How can a small helical protein cover a hydrophobic surface while accommodating the charged side chains and exposed backbone around it? That is the problem posed by this site on a BlaI/MecI/CopY family transcriptional regulator from Xanthomonadales. Burying nonpolar groups is generally favorable, but polar groups that lose their water need new partners.

Target sequence: MLRFRDWSLGELEVAVCNSLWDAGETDVRGMHERIGVPRGIASNTIQSALERLYRKGMLHRRKVSHAFYYAPAMTRAAFAAGVLDGVASALGGGAQPLLAAFVEHAEQIDPAALDQLEALVRSARARSDHKE

The starting design, an 84-residue minibinder: SEFYERLKKKYEELSPEMSERDRSKVEAFLYALEEGGPEAAAQLFMVFMVLYPEGKSEALNELFDIMRELYEAFYEAEEEEEEQ

Structure prediction before any mutation:
Amino acid sequence: MLRFRDWSLGELEVAVCNSLWDAGETDVRGMHERIGVPRGIASNTIQSALERLYRKGMLHRRKVSHAFYYAPAMTRAAFAAGVLDGVASALGGGAQPLLAAFVEHAEQIDPAALDQLEALVRSARARSDHKE
Amino acid sequence: SEFYERLKKKYEELSPEMSERDRSKVEAFLYALEEGGPEAAAQLFMVFMVLYPEGKSEALNELFDIMRELYEAFYEAEEEEEEQ
């Protein structure tokens, strides 16, 4: 069990997610060709990363013949917001520096993303207070 | 901590050549580390990896390499729970 929240990912898991967000769904063989072969990573290691991401709820999968094809269960922005929610909770309500770090991203991708990040920070503070 | 002081010292050395937006990312990491601890800082670095996979300044990349050390050490400690 990871010491991080359920959202914690290793570097390979991040690379797999980034590949799926950028290039679309694929199976183990395709992911091995995309990032495994260039990095010298075995196919079994790629398969384990895909399975861990699926178990964490980060990916959906569908069976096609004898192989699973994996796709992201959420957008890159939704994932980032979920992780930031956990960070804001650990900070106990002082999340303003986090917002400054992400202004560039929010403005470039989704004008409403800043409002969503602020709402998540407020929600995280409220959840910390509601813990019994 | 030795890690916090090492990162902060390197940041102070590089910050004059960094944009305000890049400095904000490093300051957010230092804040998360100081106020939320290593796990919170490691999670924040993971967000940086997801949102900014490329196109960073040279100064930010050097600081990110230091942040990555924390992330890898923290993640590897979690993997020690594997048993035979």

The binder's helix 2 lies along target residues Leu91 to Glu104, helix 3 crosses the patch around target Phe79, Val83 and Phe102, and helix 4 meets the target between Phe4 and Glu11. All structures and binding effects here are model predictions, so experiments might show something different. Each round changes the best design so far and is judged against it.

## Round 1: Met46

What happens on changing the binder's methionine 46 to phenylalanine, in helix 3?

Result: The change is expected to reduce affinity and is dropped. Met46 touches target Trp7, Ser8, Leu9, Phe79 and Val83, whereas the ring meets only Val14 and Phe79. The binder shifts, and its Val50 leaves target Trp21. A rigid ring probably fits this space less well than a flexible chain.

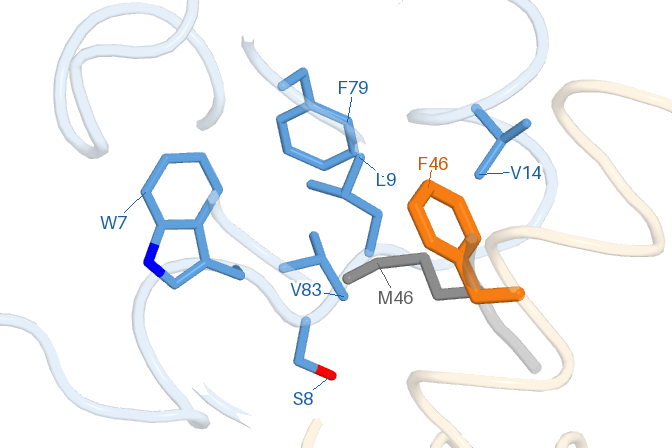
Methionine 46 (gray) to phenylalanine (orange), with target residues including Trp7, Val14 and Phe79 in blue. These views use one predicted model apiece and draw its polar contacts as dashes; the text follows the consensus of the predictions, so the two can differ.

## Round 2: Glu78

Late in the binder's helix 4, what does glutamate 78 to methionine do?

Result: It is expected to enhance affinity and is kept. Glutamate only grazes target Arg3 and Phe4, while methionine rests against Phe4. A nonpolar partner for that ring seems to outweigh the contact lost between binder Tyr71 and target Leu9.

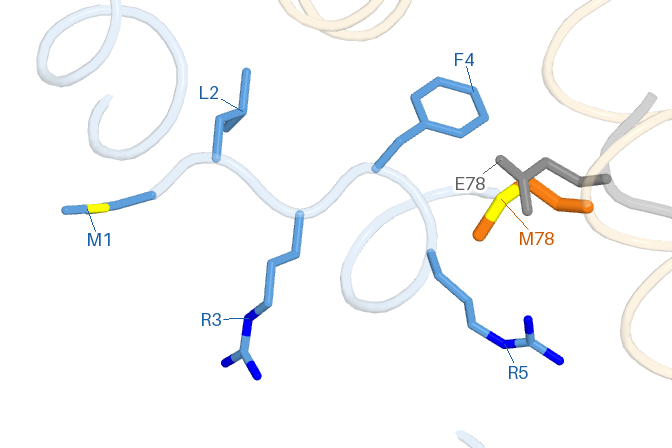
Glutamate 78 to methionine, near target Arg3, Phe4 and Arg5.

## Round 3: Gly36

How does the binder fare with glycine 36 to arginine, in helix 2?

Result: This is expected to hurt badly, so glycine stays. Glycine scarcely reaches target Ala90 and Leu91; arginine presses against both and hydrogen bonds to their backbone, while binder Ala28 loses target Leu98. These contacts do not explain so large a penalty. Glycine may permit a backbone shape that arginine strains.

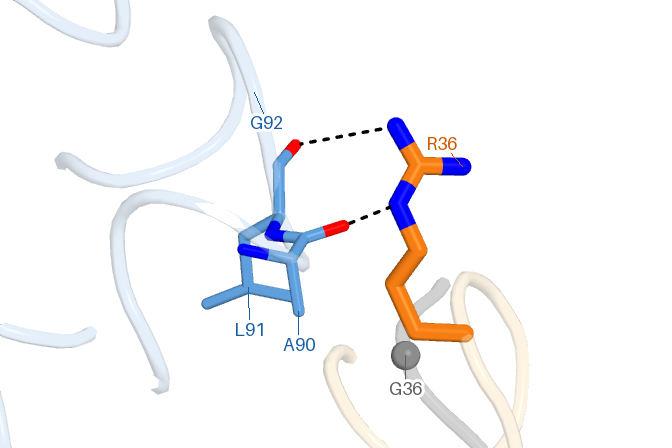
Glycine 36 to arginine, beside target Ala90, Leu91 and Gly92.

## Round 4: Arg68

What follows from arginine 68 to lysine, in the binder's helix 4?

Result: Lysine is expected to reduce affinity and is set aside. Both side chains form a salt bridge with target Glu11, so charge alone does not explain the difference. Contacts also rearrange along helix 2, where binder Arg21 trades target Glu104 for His105.

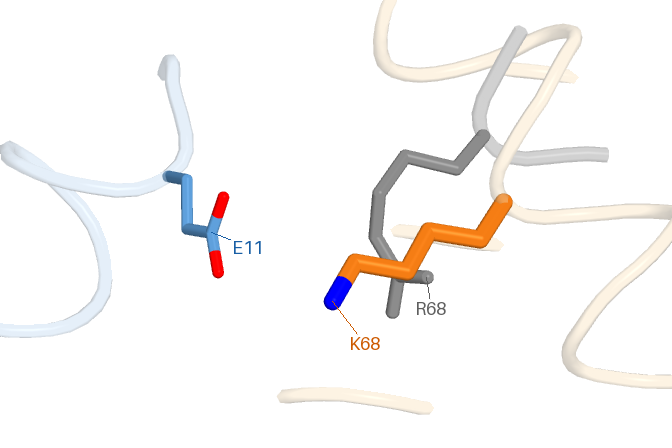
Arginine 68 to lysine, with target Glu11.

## Round 5: Arg21 and Arg68

What if the binder takes arginine 21 to leucine, in helix 2, together with arginine 68 to tryptophan?

Result: Predicted affinity is about the same, and neither change is kept. Leu21 meets target His105 instead of Glu104, and Trp68 lies against target Glu11 without the salt bridge. The binder shifts, bringing its Ala42, Gln43 and Tyr71 onto target Trp7, which may offset the lost charge pairing.

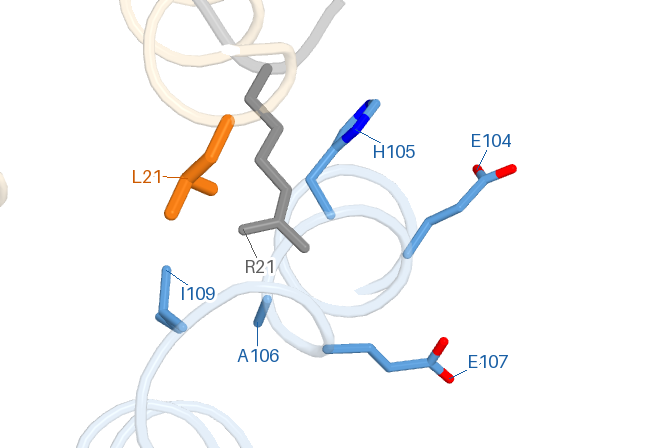
Arginine 21 to leucine, near target Glu104 and His105.

## Round 6: Glu39

In the binder's helix 3, what is the effect of glutamate 39 to lysine?

Result: The change is expected neither to help nor to hurt, and Glu39 remains. Contact with target Phe4 gives way to a salt bridge with Asp6, while binder Leu51 loses target His105. The gains and losses plausibly cancel.

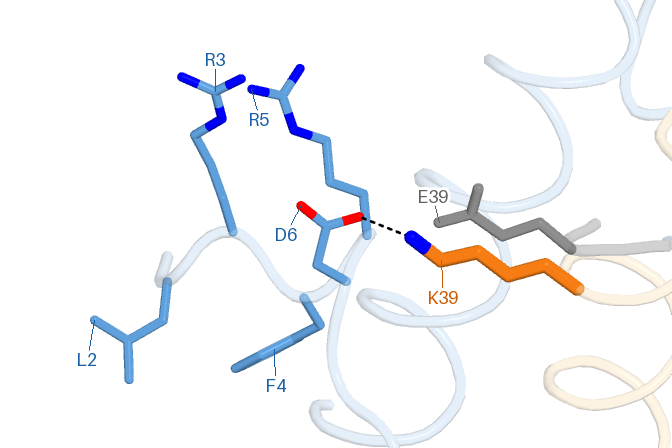
Glutamate 39 to lysine, near target Phe4 and Asp6.

## Round 7: Ser24 and Lys25

How do serine 24 to asparagine and lysine 25 to tyrosine act together in the binder's helix 2?

Result: The pair is expected to hurt and is discarded. Ser24 touches target Ala100, but Asn24 only brushes Ala101 and Glu104. Tyr25 keeps lysine's contact with target Ala101 and gives up its salt bridge to Glu104. Either change could be responsible.

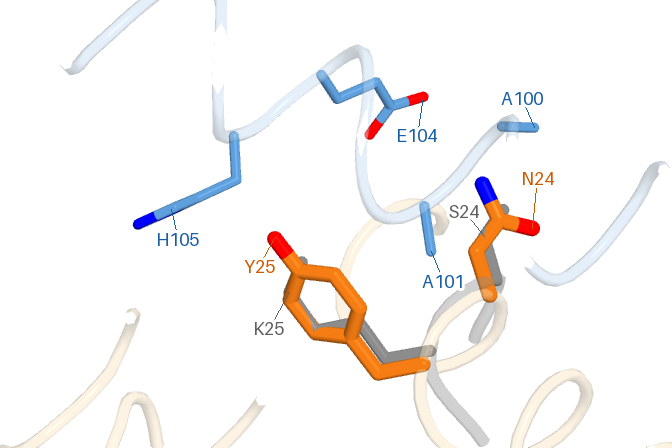
Serine 24 to asparagine and lysine 25 to tyrosine, with target Ala100, Ala101 and Glu104.

## Round 8: Phe48

What comes of phenylalanine 48 to leucine, in the binder's helix 3?

Result: Leucine is expected to reduce affinity, so Phe48 stays. Both residues touch target Phe102, though binder Lys25 now loses target Ala101. The larger aromatic side chain probably covers the target's ring more fully.

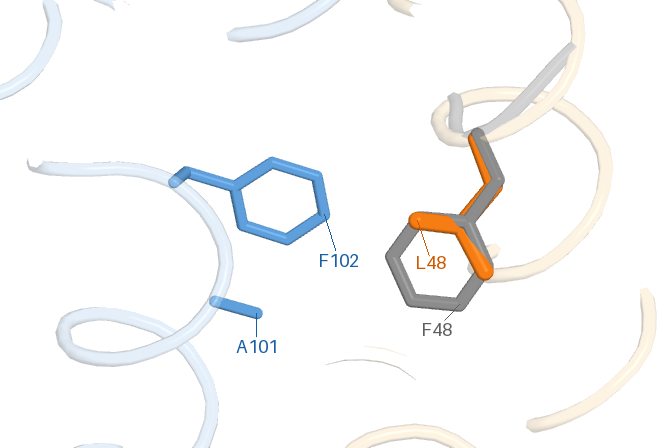
Phenylalanine 48 to leucine, beside target Ala101 and Phe102.

## Round 9: Tyr52

In the loop after the binder's helix 3, what does tyrosine 52 to phenylalanine do?

Result: Little difference in affinity is expected, and tyrosine is retained. Tyr52 contacts target Glu104 and His105 and hydrogen bonds to the His105 backbone. Phenylalanine, lacking the hydroxyl, settles against target Phe102 instead, apparently an even exchange of polar for nonpolar contact.

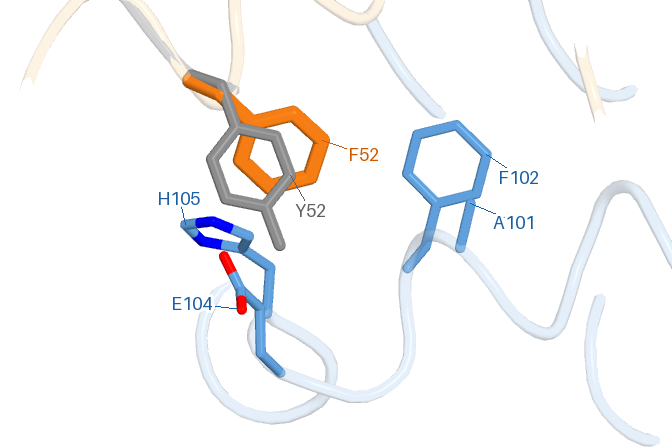
Tyrosine 52 to phenylalanine, with target Phe102, Glu104 and His105.

## Round 10: Arg68

How does the binder respond to arginine 68 to isoleucine?

Result: The change is expected to hurt and is not kept. Short and uncharged, isoleucine hardly reaches target Glu11, and the salt bridge disappears. Binder Lys25 also loses its bridge to target Glu104, so the cost may be spread across the interface.

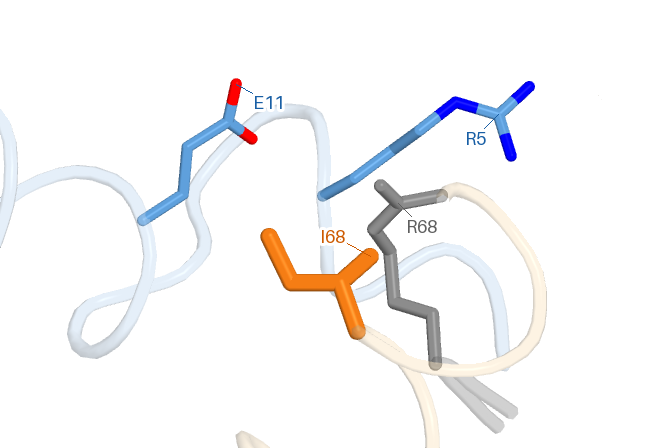
Arginine 68 to isoleucine, with target Arg5 and Glu11.

## Round 11: Met46 and Glu72

What happens when the binder combines methionine 46 to leucine with glutamate 72 to arginine, in helix 4?

Result: Together they are expected to enhance affinity, and both enter the best design so far. Leu46 keeps target Leu9, Phe79 and Val83, losing Ser8. Glu72 places a negative charge beside target Glu11, whereas Arg72 forms a salt bridge with it. Turning repulsion into attraction is a likely contributor, although neither change is tested alone.

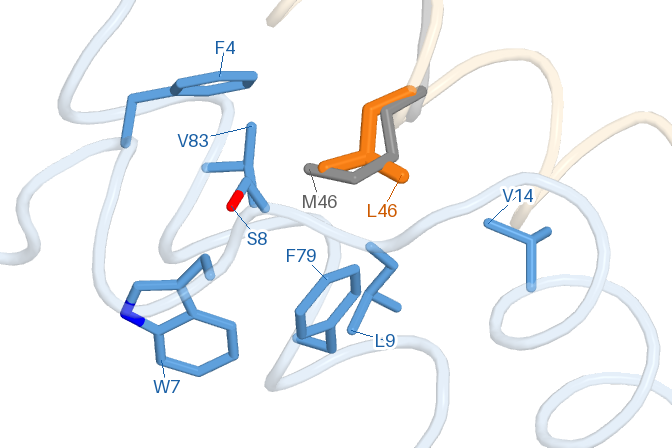
Methionine 46 to leucine, among target Leu9, Phe79 and Val83.

## Round 12: Ala28 and Val47

What about alanine 28 to tyrosine with valine 47 to tryptophan, in the binder's helices 2 and 3?

Result: This combination is expected to reduce affinity and is dropped. Tyr28 adds target Ala101 and Phe102 to alanine's Leu98 contact. Trp47 keeps target Val83, Leu84 and Phe102 and adds Ala80, hydrogen bonding to its backbone. However, binder Gln43 loses target Val87 and binder Leu46 loses target Leu9, suggesting that the added bulk displaces neighbors.

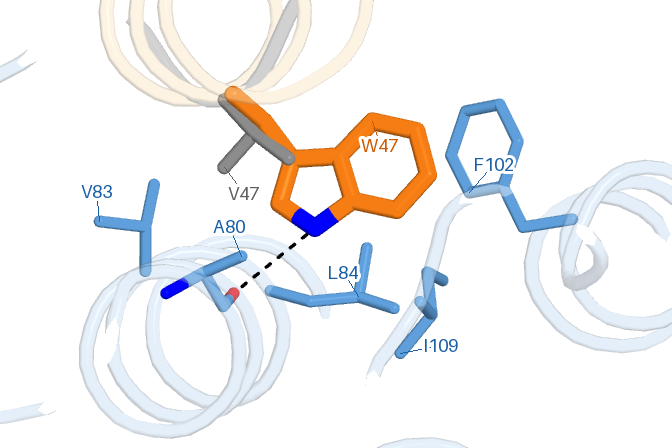
Valine 47 to tryptophan, among target Ala80, Val83, Leu84 and Phe102.

## Round 13: Val50

Near the end of the binder's helix 3, what follows from valine 50 to leucine?

Result: It is expected to hurt, so valine remains. Leucine retains target Trp21 and Phe79 and the backbone hydrogen bond to Arg76, but no longer nestles against Arg76. Binder Leu46 also loses target Phe79. The compact valine seems to fit better.

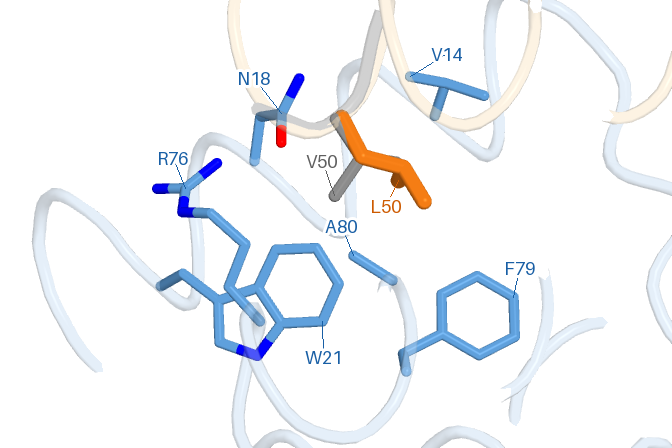
Valine 50 to leucine, with target Trp21, Arg76 and Phe79.

## Round 14: Ser24

What does the binder's serine 24 to valine do?

Result: Affinity is expected to stay about level, and serine is retained. Its contact with target Ala100 becomes a glancing approach by valine to Ala100 and Ala101, which suggests that the original contact contributes little.

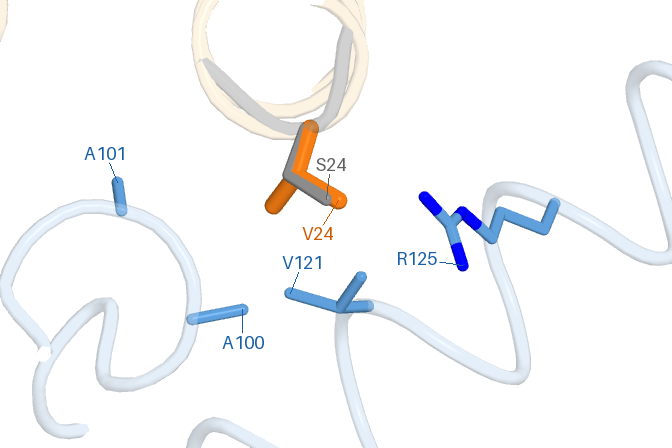
Serine 24 to valine, with the old binder laid onto the new pose near target Ala100 and Ala101.

## Round 15: Val47 and Tyr75

How does the binder fare with valine 47 to methionine plus tyrosine 75 to alanine, in helix 4?

Result: A large reduction in affinity is expected, and both are discarded. Met47 trades target Val83 for Ala80. Tyr75 lies along target Ser8, Leu9 and Gly10 and hydrogen bonds to the Gly10 backbone, while alanine touches only target Phe4. Uncovering that loop is plausibly costly, but its share cannot be separated from the effect of Met47.

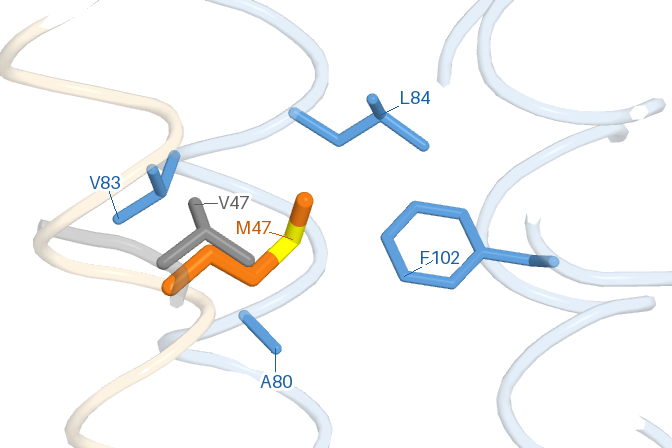
Valine 47 to methionine, among target Ala80, Val83, Leu84 and Phe102.

## Round 16: Arg68

What is the effect of the binder's arginine 68 to glutamate?

Result: Reversing the charge is expected to hurt, and Arg68 stays. Arginine lies against target Glu11 and forms a salt bridge, whereas glutamate sets a like charge beside it and probably repels it. Since lysine also falls short, arginine's reach and broad tip may matter along with its charge.

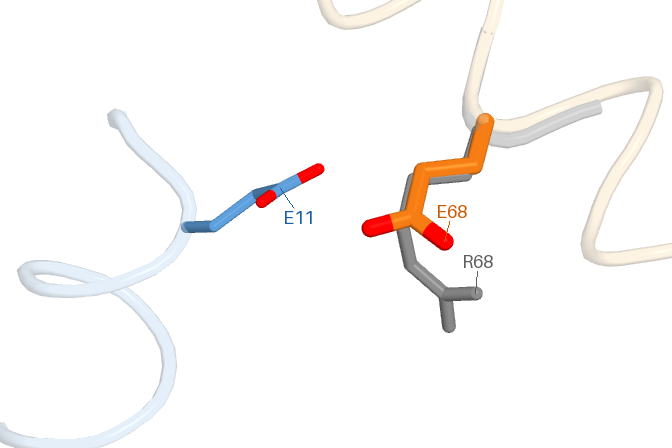
Arginine 68 to glutamate, with target Glu11.

## Round 17: Tyr71

In the binder's helix 4, what comes of tyrosine 71 to asparagine?

Result: This is expected to reduce affinity sharply and is rejected. Tyr71 touches target Phe4 and hydrogen bonds to the Leu9 backbone; asparagine makes no lasting contact. Binder Phe74 and Met78 also lose target Phe4, and binder Tyr75 loses its hydrogen bond to target Gly10. Tyr71 thus appears to hold this stretch of the target against the helix.

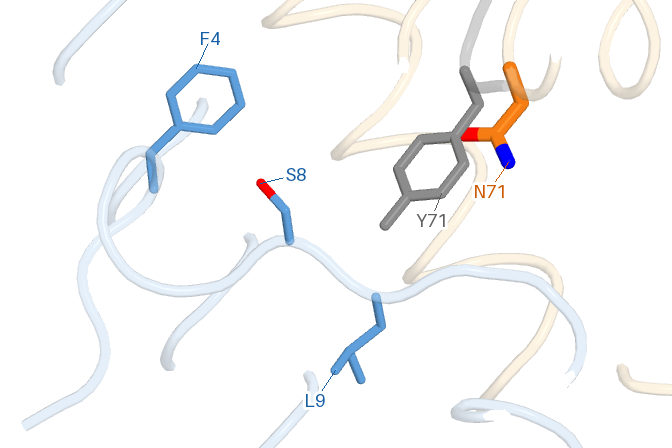
Tyrosine 71 to asparagine, near target Phe4, Ser8 and Leu9.

## Round 18: Arg21

What happens with the binder's arginine 21 to glutamate?

Result: No appreciable shift in affinity is expected, so arginine remains. Arg21 touches target Glu104 and forms a salt bridge with Glu107. Glu21 brings a like charge near target Glu104 but contacts and hydrogen bonds to His105, which may compensate.

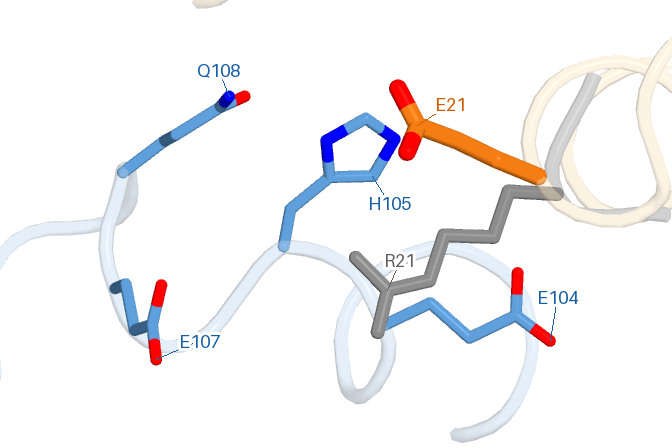
Arginine 21 to glutamate, with target Glu104, His105 and Glu107.

## Round 19: Ala28

How does the binder respond to alanine 28 to glutamine?

Result: Glutamine is expected to help and is kept. Alanine touches only target Leu98, while glutamine also reaches Ala101 and Phe102. Binder Tyr31 gains target Leu98, although binder Leu44 loses Leu98 and Phe102. Glutamine's flexible chain may fill the space without crowding it. Tyrosine reaches the same residues in round 12, but its effect there is mixed with that of Trp47.

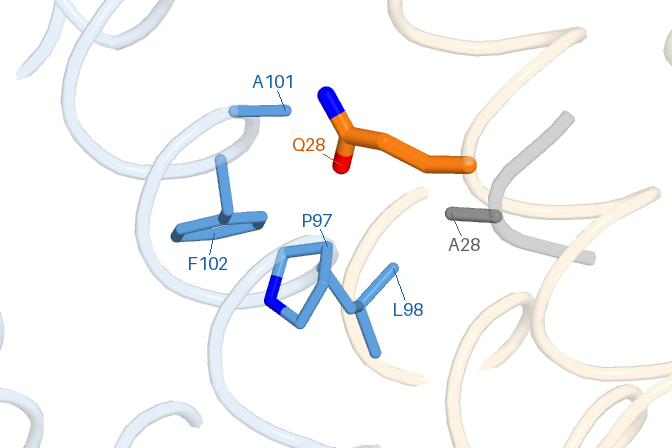
Alanine 28 to glutamine, beside target Leu98, Ala101 and Phe102.

## What this target wants

The best design overall carries alanine 28 to glutamine, methionine 46 to leucine, glutamate 72 to arginine and glutamate 78 to methionine. Together these are expected to enhance affinity greatly over the start, and the interface is predicted with confidence.

Final sequence: SEFYERLKKKYEELSPEMSERDRSKVEQFLYALEEGGPEAAAQLFLVFMVLYPEGKSEALNELFDIMRELYRAFYEAMEEEEEQ

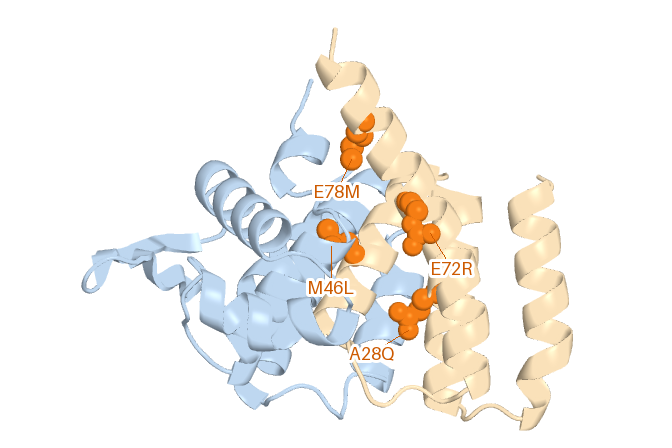
The final complex, with the target pale blue, the binder pale orange and side chains that differ from the start as orange spheres.

On the binder's helix 3, the predictions favor modest aliphatic side chains, Leu46, Val47 and Val50, against the target's hydrophobic patch, with aromatic Phe48 beside target Phe102. On helix 2, they favor Gln28 reaching across target Leu98, Ala101 and Phe102, and glycine over arginine at position 36.

On helix 4, they favor Tyr71 and probably Tyr75 for hydrogen bonding to the target's loop backbone, nonpolar Met78 against target Phe4, and arginines at 68 and 72 facing target Glu11. The support for binder Leu46 and Arg72 is joint.

Binder positions 21, 24, 39 and 52 appear to tolerate some variation. The predictions argue against phenylalanine at 46, leucine at 48 or 50, a negative charge facing target Glu11, and shortening the helix 4 tyrosines. Larger residues at 47 also warrant caution, though they are tried only alongside other changes.